The target is a helix-turn-helix domain-containing protein.

Target sequence: MARALPDRYLTPTDLADLLGVPLETIYQWRRKDTGPRGFRVGRHLRFDPEDVRVWVASLMYKEAA

Starting minibinder: SVSEVIAESEALAKLGMSKESIELLIVLMADILLEEIEKNGLELSEKEAIKMGNKATKNFGKQMGYSPELTKVLQKAVAVLIKEYFKEKAQ

Predicted starting complex, target first:
């Protein structure tokens, strides 16, 4: 299966577009310390594609109970 | 066929998602699912894999707060990719 995510870090806008959520939702996750793991380069928020994948998988396989 | 499922959906208009974005998400989700199947040595039929994919996609849609319409689009599109995997595996 071909890779779904780019071979580079994602911006908050990239992530919001991917997930179909408002940009404000990405920043809300950061404030609540939820969502995919992110990091900063200077003041710029970035997301490693691998961390995004791990987070998506966690939501896919979360137990219904 | 993924493109055809997306083109028939009104859910994209409600979210403002581009076709490119939804396609990337669909491919990501299918890849995660198929990697789980291969990594764990699961011997699943195509039908069992589609059922697993539908459940995983429903869980994701619930966690993200997606509309039932968007969740259905995602389920159908992921199923298309699962079918392609089994077709390629049989070759």
């Amino acid at each position: 299966m071909a890779r779904a995510l780019p071979d580079r870090y994602l911006t908050p806008t990239d992530l919001a577009d991917l997930l179909g959520v408002p940009l404000e939702t990405i920043y809300q996750w950061r404030r609540k310390d939820t969502g995919p793991r992110g990091f900063r380069v200077g003041r710029h928020l970035r997301f490693d594609p691998e961390d995004v994948r791990v987070w998506v998988a966690s939501l896919m396989y979360k137990e219904a109970a | 066929s993924v493109s055809e499922v997306i083109a028939e959906s009104e859910a994209l208009a409600k979210l403002g998602m581009s076709k490119e974005s939804i396609e990337l998400l669909i491919v990501l989700m299918a890849d995660i699912l198929l990697e789980e199947i291969e990594k764990n040595g699961l011997e699943l039929s195509e039908k069992e894999a589609i059922k697993m994919g539908n459940k995983a996609t429903k869980n994701f849609g619930k966690q993200m707060g997606y509309s039932p319409e968007l969740t259905k689009v995602l389920q159908k599109a992921v199923a298309v990719l699962i079918k392609e995997y089994f077709k390629e595996k049989a070759q």

All structures here are computed, and so is every verdict on whether a mutation strengthens, weakens or preserves binding; nothing is measured.

### Variant 1: L34→Q, E36→F

With L34→Q and E36→F in place, the target is predicted to be engaged about as well as by the starting design. Both sit on binder helix 3. F36 rests against target Y61 as the glutamate did, and Q34 gives up only a marginal contact with target M1. The starting design remains the running best.

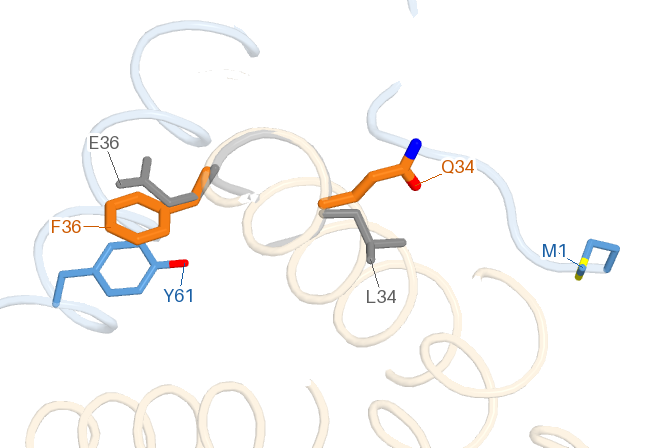
E36→F and L34→Q with target M1 and Y61; old side chains are gray, new ones orange and target residues blue. In every panel, a dashed line is a polar contact in that particular model; the text follows the consensus of the predictions, so the two can differ.

### Variant 2: L25→Y, I32→Y

In terms of predicted binding, L25→Y with I32→Y is a large step backward. On helix 3, I32 nestles among target R53, V56, A57, M60 and Y61, whereas Y32 reaches only the last two. Y25 meets target M60, and the binder shifts. The rings may be too bulky for the original fit, though neither can be blamed alone.

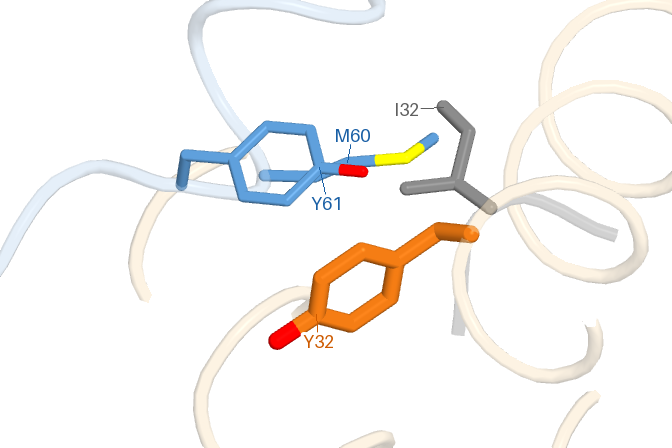
I32→Y with target M60 and Y61, the old binder overlaid on the new pose.

### Variant 3: L24→T, E36→N

The L24→T, E36→N variant is expected to bind more tightly than the running best. On helix 3, L24 only grazes target A4 and L18, while T24 settles against target R3, L5 and L18. N36 keeps the contact with target Y61. The smaller threonine may fit better beside the target's N-terminal loop, but either mutation could be responsible. Both carry forward.

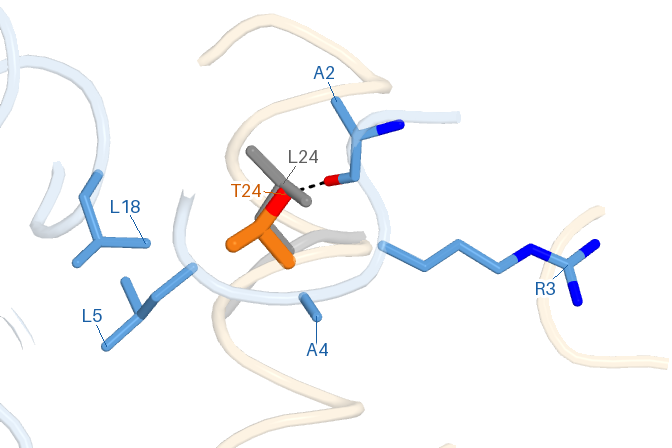
L24→T with target A2, R3, A4, L5 and L18.

### Variant 4: L25→I, I32→M

Here's my read on L25→I with I32→M: probably a large loss in predicted affinity. M32 touches the same target residues as isoleucine, and I25 gains contact with target L18 and L19, while binder T24 and V27 lose target L5 and R3, respectively. That hardly explains so large a drop, though flexible methionine may fill the site less well than branched isoleucine.

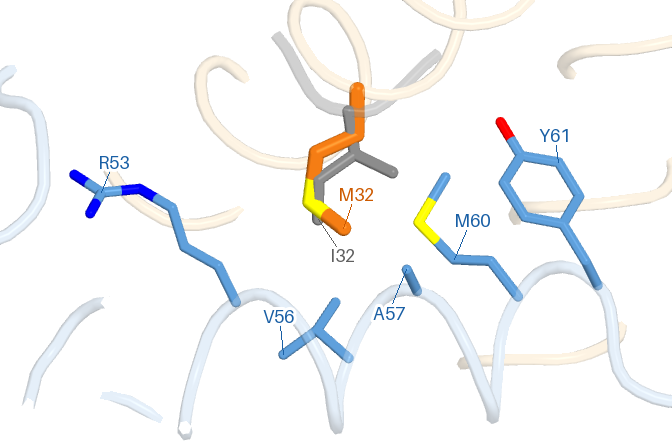
I32→M with target R53, V56, A57, M60 and Y61.

### Variant 5: E20→S, V27→A

With E20→S and V27→A in place, modelled binding matches the running best, so neither is kept. Position 20 on helix 3 has no stable partner either way. A27 gives up valine's contact with target R3 and just brushes target A4, suggesting that this packing is dispensable.

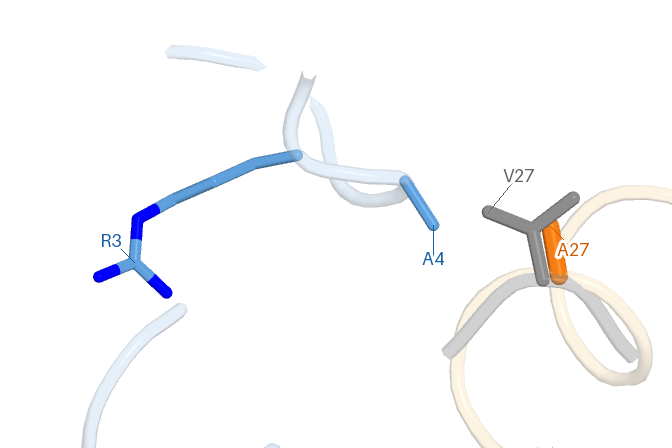
V27→A with target R3 and A4.

### Variant 6: M29→L, Q63→S

In terms of predicted binding, M29→L with Q63→S is neither a gain nor a loss. L29 on helix 3 preserves the hydrophobic contact with target M60. On helix 4, S63 stays against target L59 and adds a hydrogen bond to target K62, with no evident net benefit.

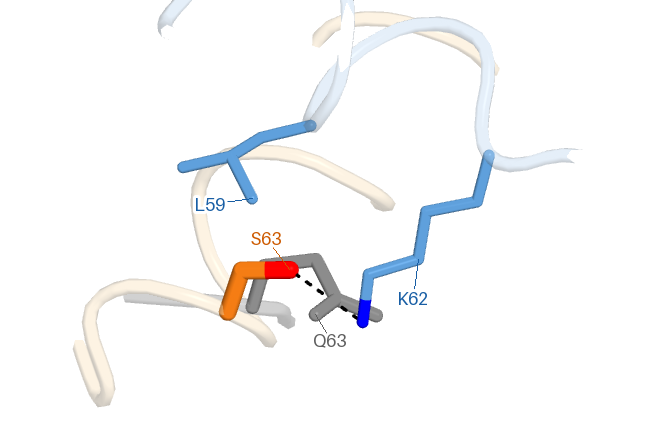
Q63→S with target L59 and K62.

### Variant 7: M29→W, E35→W

The M29→W, E35→W variant is predicted to bind far less tightly than the running best. Binder W29 reaches target V56 as well as M60, but W35 forfeits the salt bridge to target R53. Earlier in helix 3, S21 loses its hydrogen bond to target D17, and T24 loses target L5 and L18. Both crowding and the missing charge could contribute.

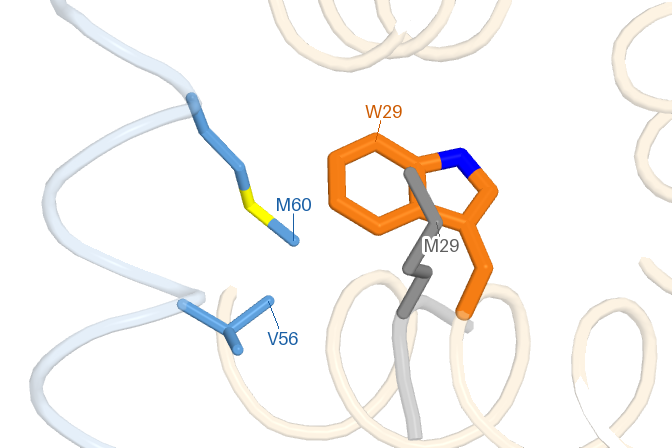
M29→W with target V56 and M60.

### Variant 8: E20→F, F60→Y

My read on E20→F with F60→Y: probably a loss in computed affinity. F20 picks up target R3, and Y60 on helix 4 keeps phenylalanine's partners, target V56, L59 and M60. Binder M64 trades target L19 for L59. A hydroxyl may be unwelcome in this greasy patch, although its effect isn't isolated.

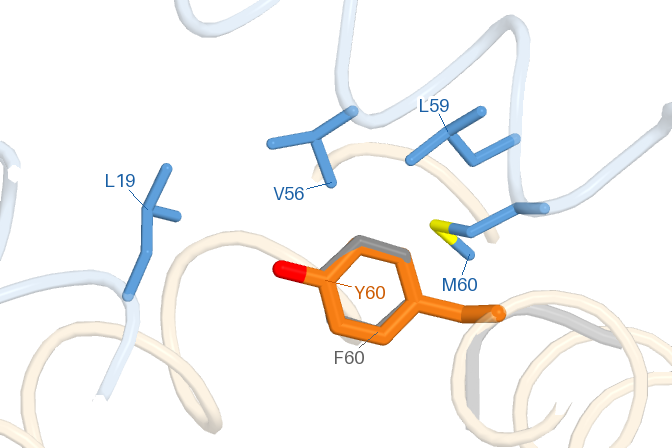
F60→Y with target L19, V56, L59 and M60.

### Variant 9: N59→Y, Y66→D

With N59→Y and Y66→D in place, predicted engagement is worse than for the running best. N59 on helix 4 and Y66 in the following loop hydrogen-bond to the target backbone at M60 and L19, respectively. Both bonds disappear, which plausibly explains the loss: Y59 leans on target L59 and K62 instead, and D66 finds no lasting partner.

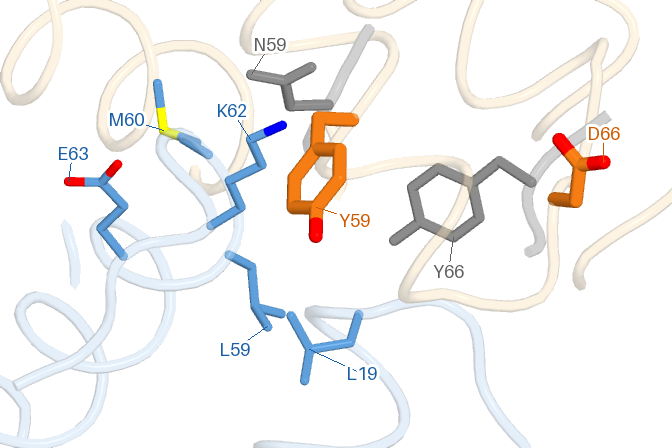
N59→Y and Y66→D with target L19, L59, M60 and K62.

### Variant 10: T24→M, M29→Y

For modelled binding, T24→M with M29→Y is a big step back from the running best. M24 exchanges target R3 for P6. Y29 still touches target M60, but binder N59 stops packing against that residue. These modest changes don't fully explain the drop, though the earlier tryptophan also makes me suspect large rings at 29.

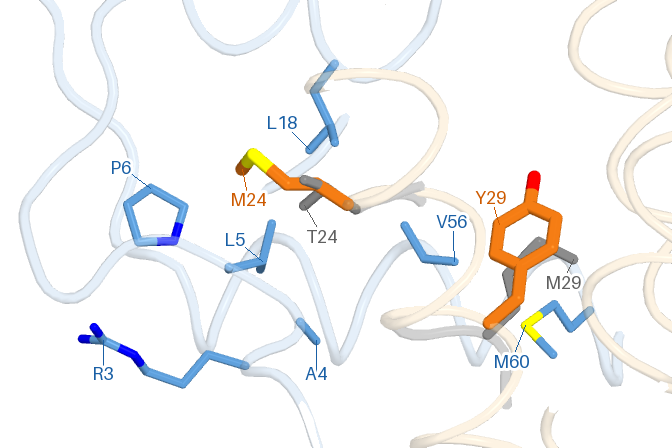
T24→M and M29→Y with target R3, L5, P6, L18 and M60.

### Variant 11: E20→K, Q63→K

The E20→K, Q63→K variant is expected to bind as well as the running best. K20 makes no consistent contact, and K63 lies against target L59 as glutamine did. Neither new charge forms a salt bridge, which may be why little changes.

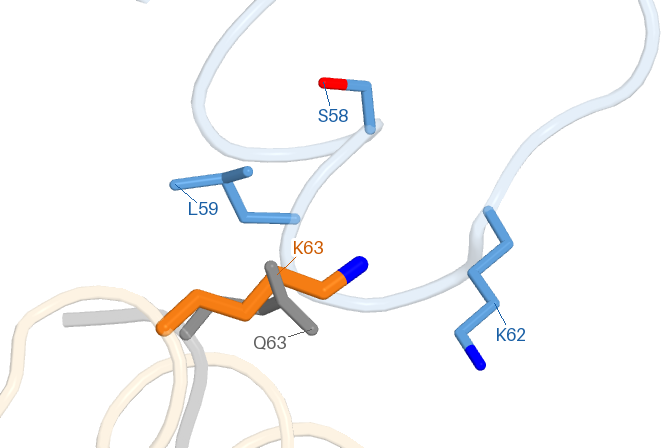
Q63→K with target S58, L59 and K62.

### Variant 12: V27→S, N36→H

Here's my read on V27→S with N36→H: probably no real difference in predicted affinity. S27 adds a hydrogen bond to the backbone of target R3, and H36 maintains contact with target Y61. The new bond may simply replace one to water.

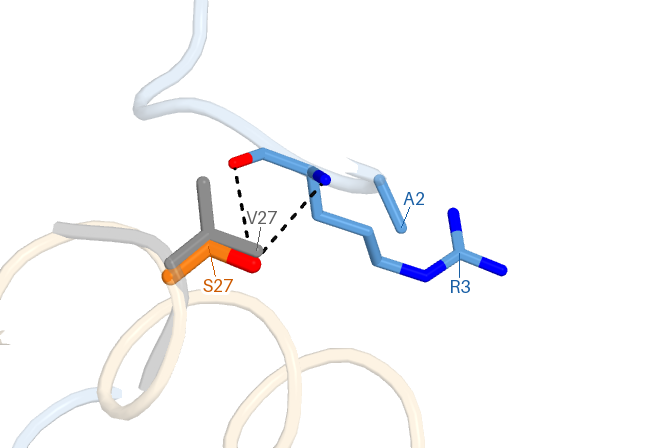
V27→S with target A2 and R3.

### Variant 13: I32→M, N59→M

With I32→M and N59→M in place, the target is predicted to be held less well than by the running best. M32 loses target V56 and M60, M59 lacks asparagine's hydrogen bond to target M60, and binder E35 loses its salt bridge to target R53. Methionine again looks like a poor substitute at 32, though it again has company.

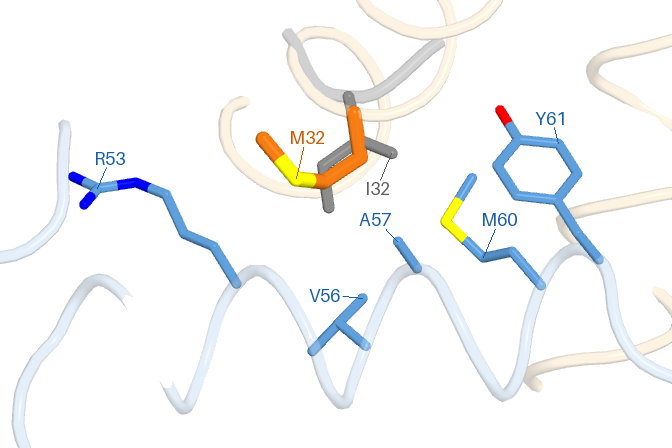
I32→M with target R53, V56, A57, M60 and Y61.

### Variant 14: L25→R, N59→S

In terms of computed binding, L25→R with N59→S is level with the running best. R25 hydrogen-bonds to the backbone of target L18 and lies against target L19. S59 bonds to the target backbone at L59 instead of M60, so another small polar residue can apparently do asparagine's job.

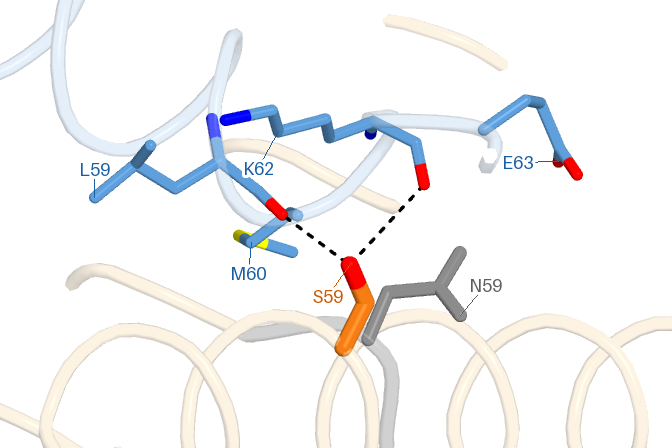
N59→S with target L59, M60, K62 and E63.

### Variant 15: V27→I, E43→K

The V27→I, E43→K variant is predicted to bind about as tightly as the running best. I27 leaves target R3 and only skims target A2, another hint that position 27 matters little. Binder position 43 lies in a loop and has no regular target contact with either charge.

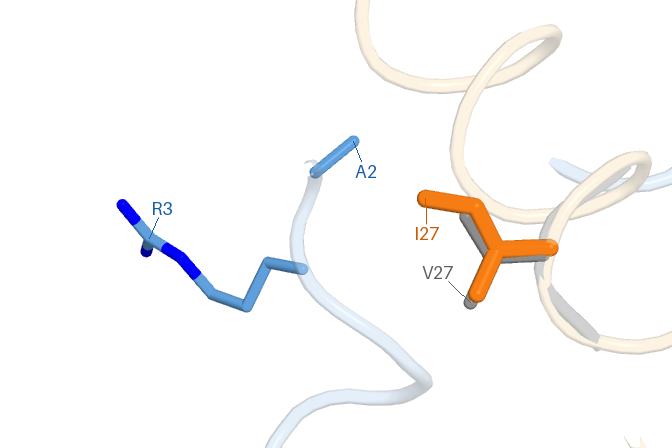
V27→I with target A2 and R3.

### Variant 16: T24→M, D31→E

My read on T24→M with D31→E: probably no change in modelled affinity. On helix 3, E31 forms a salt bridge with target R53, replacing a backbone hydrogen bond, and also touches target M1. M24 drops target R3 but gains target A4 and P6. The mutations could each be neutral or could cancel out; neither is kept.

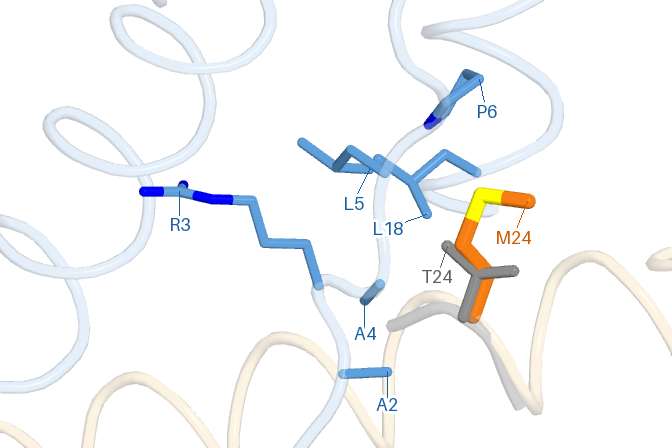
T24→M with target R3, A4, L5, P6 and L18.

### Variant 17: M29→L, D31→E

With M29→L and D31→E in place, the target is predicted to be engaged better than by the running best. L29 holds on to target M60, while E31 again pairs with target R53, presumably helped by its extra methylene. Each mutation appeared earlier in a neutral pair, so the gain may need both, or their earlier partners may have masked it. This becomes the running best.

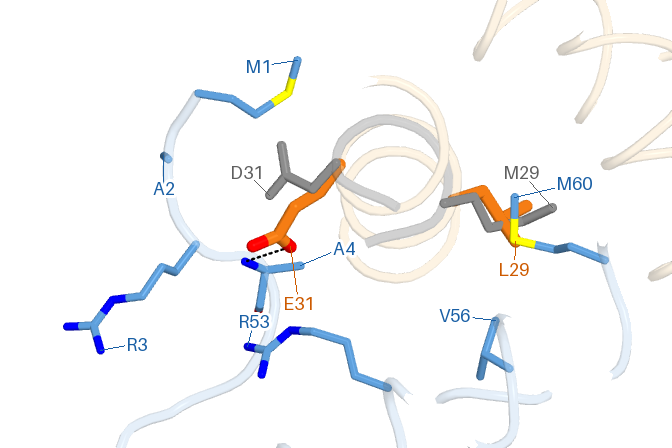
D31→E and M29→L with target M1, R3, A4, R53, V56 and M60.

### Variant 18: Q63→S, P68→K

In terms of predicted binding, Q63→S with P68→K neither beats nor trails the running best. S63 again keeps target L59 and hydrogen-bonds to target K62 without apparent reward. Position 68 on helix 5 has no persistent target contact before or after.

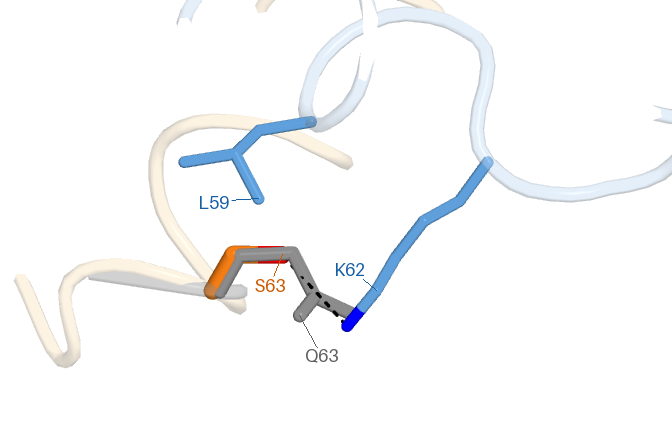
Q63→S with target L59 and K62.

### Variant 19: V27→A, M52→R

The V27→A, M52→R variant is expected to bind more tightly than the running best, and both mutations are kept. The contacts don't explain why: A27 makes less contact with target A4 than valine did, and position 52 on helix 4 has no stable partner either way. V27→A was in a neutral pair earlier, which hints at R52, but the background differed.

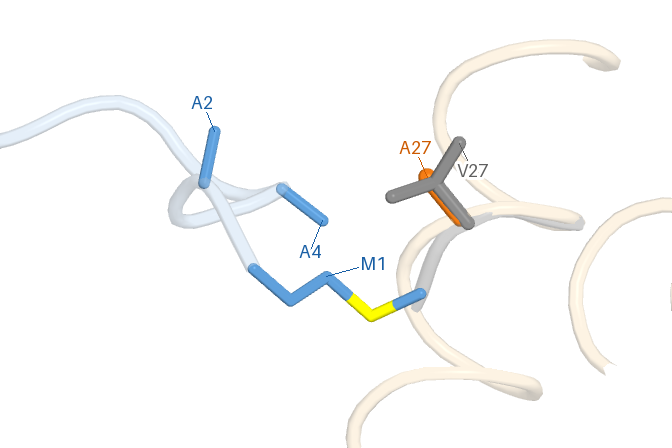
V27→A with target M1, A2 and A4.

### The best design

The overall best carries L24→T, V27→A, M29→L, D31→E, E36→N and M52→R, and is predicted to bind far better than the start, with a confidently modelled interface.

Final sequence: SVSEVIAESEALAKLGMSKESIETLIALLAEILLENIEKNGLELSEKEAIKRGNKATKNFGKQMGYSPELTKVLQKAVAVLIKEYFKEKAQ

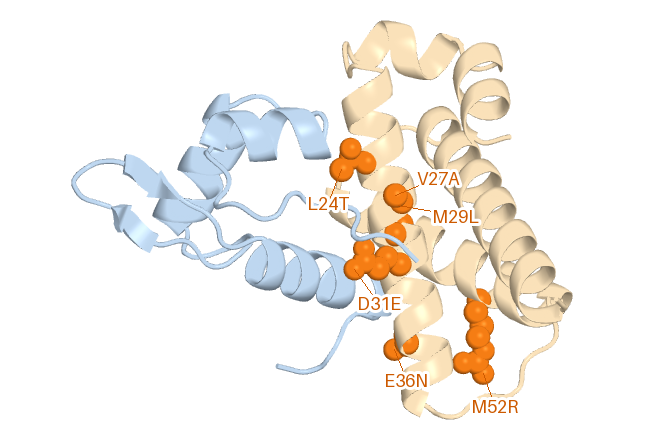
The final complex, with the target pale blue, the binder pale orange and side chains that differ from the start as orange spheres.

### What this target wants

The predictions favor a closely fitted hydrophobic face against the target helix bearing V56, L59 and M60. Binder L28, L29, I32, A56 and F60 supply it, and M64 extends it to target L19, W29 and W55, though positions 28, 56 and 64 were never varied.

Around that core, they favor glutamate at binder 31, which in the final model pairs with target R3 and R53, and threonine at 24 together with asparagine at 36. Binder S21, a small polar residue at 59 and Y66 provide hydrogen bonds to the target backbone. Binder positions 27 and 63 accept varied side chains.

Since the mutations came in pairs, the warnings are inferences. The predictions argue against replacing binder I32, putting a large aromatic at 29, adding a hydroxyl to F60, or giving up the hydrogen bonds from 59 and 66.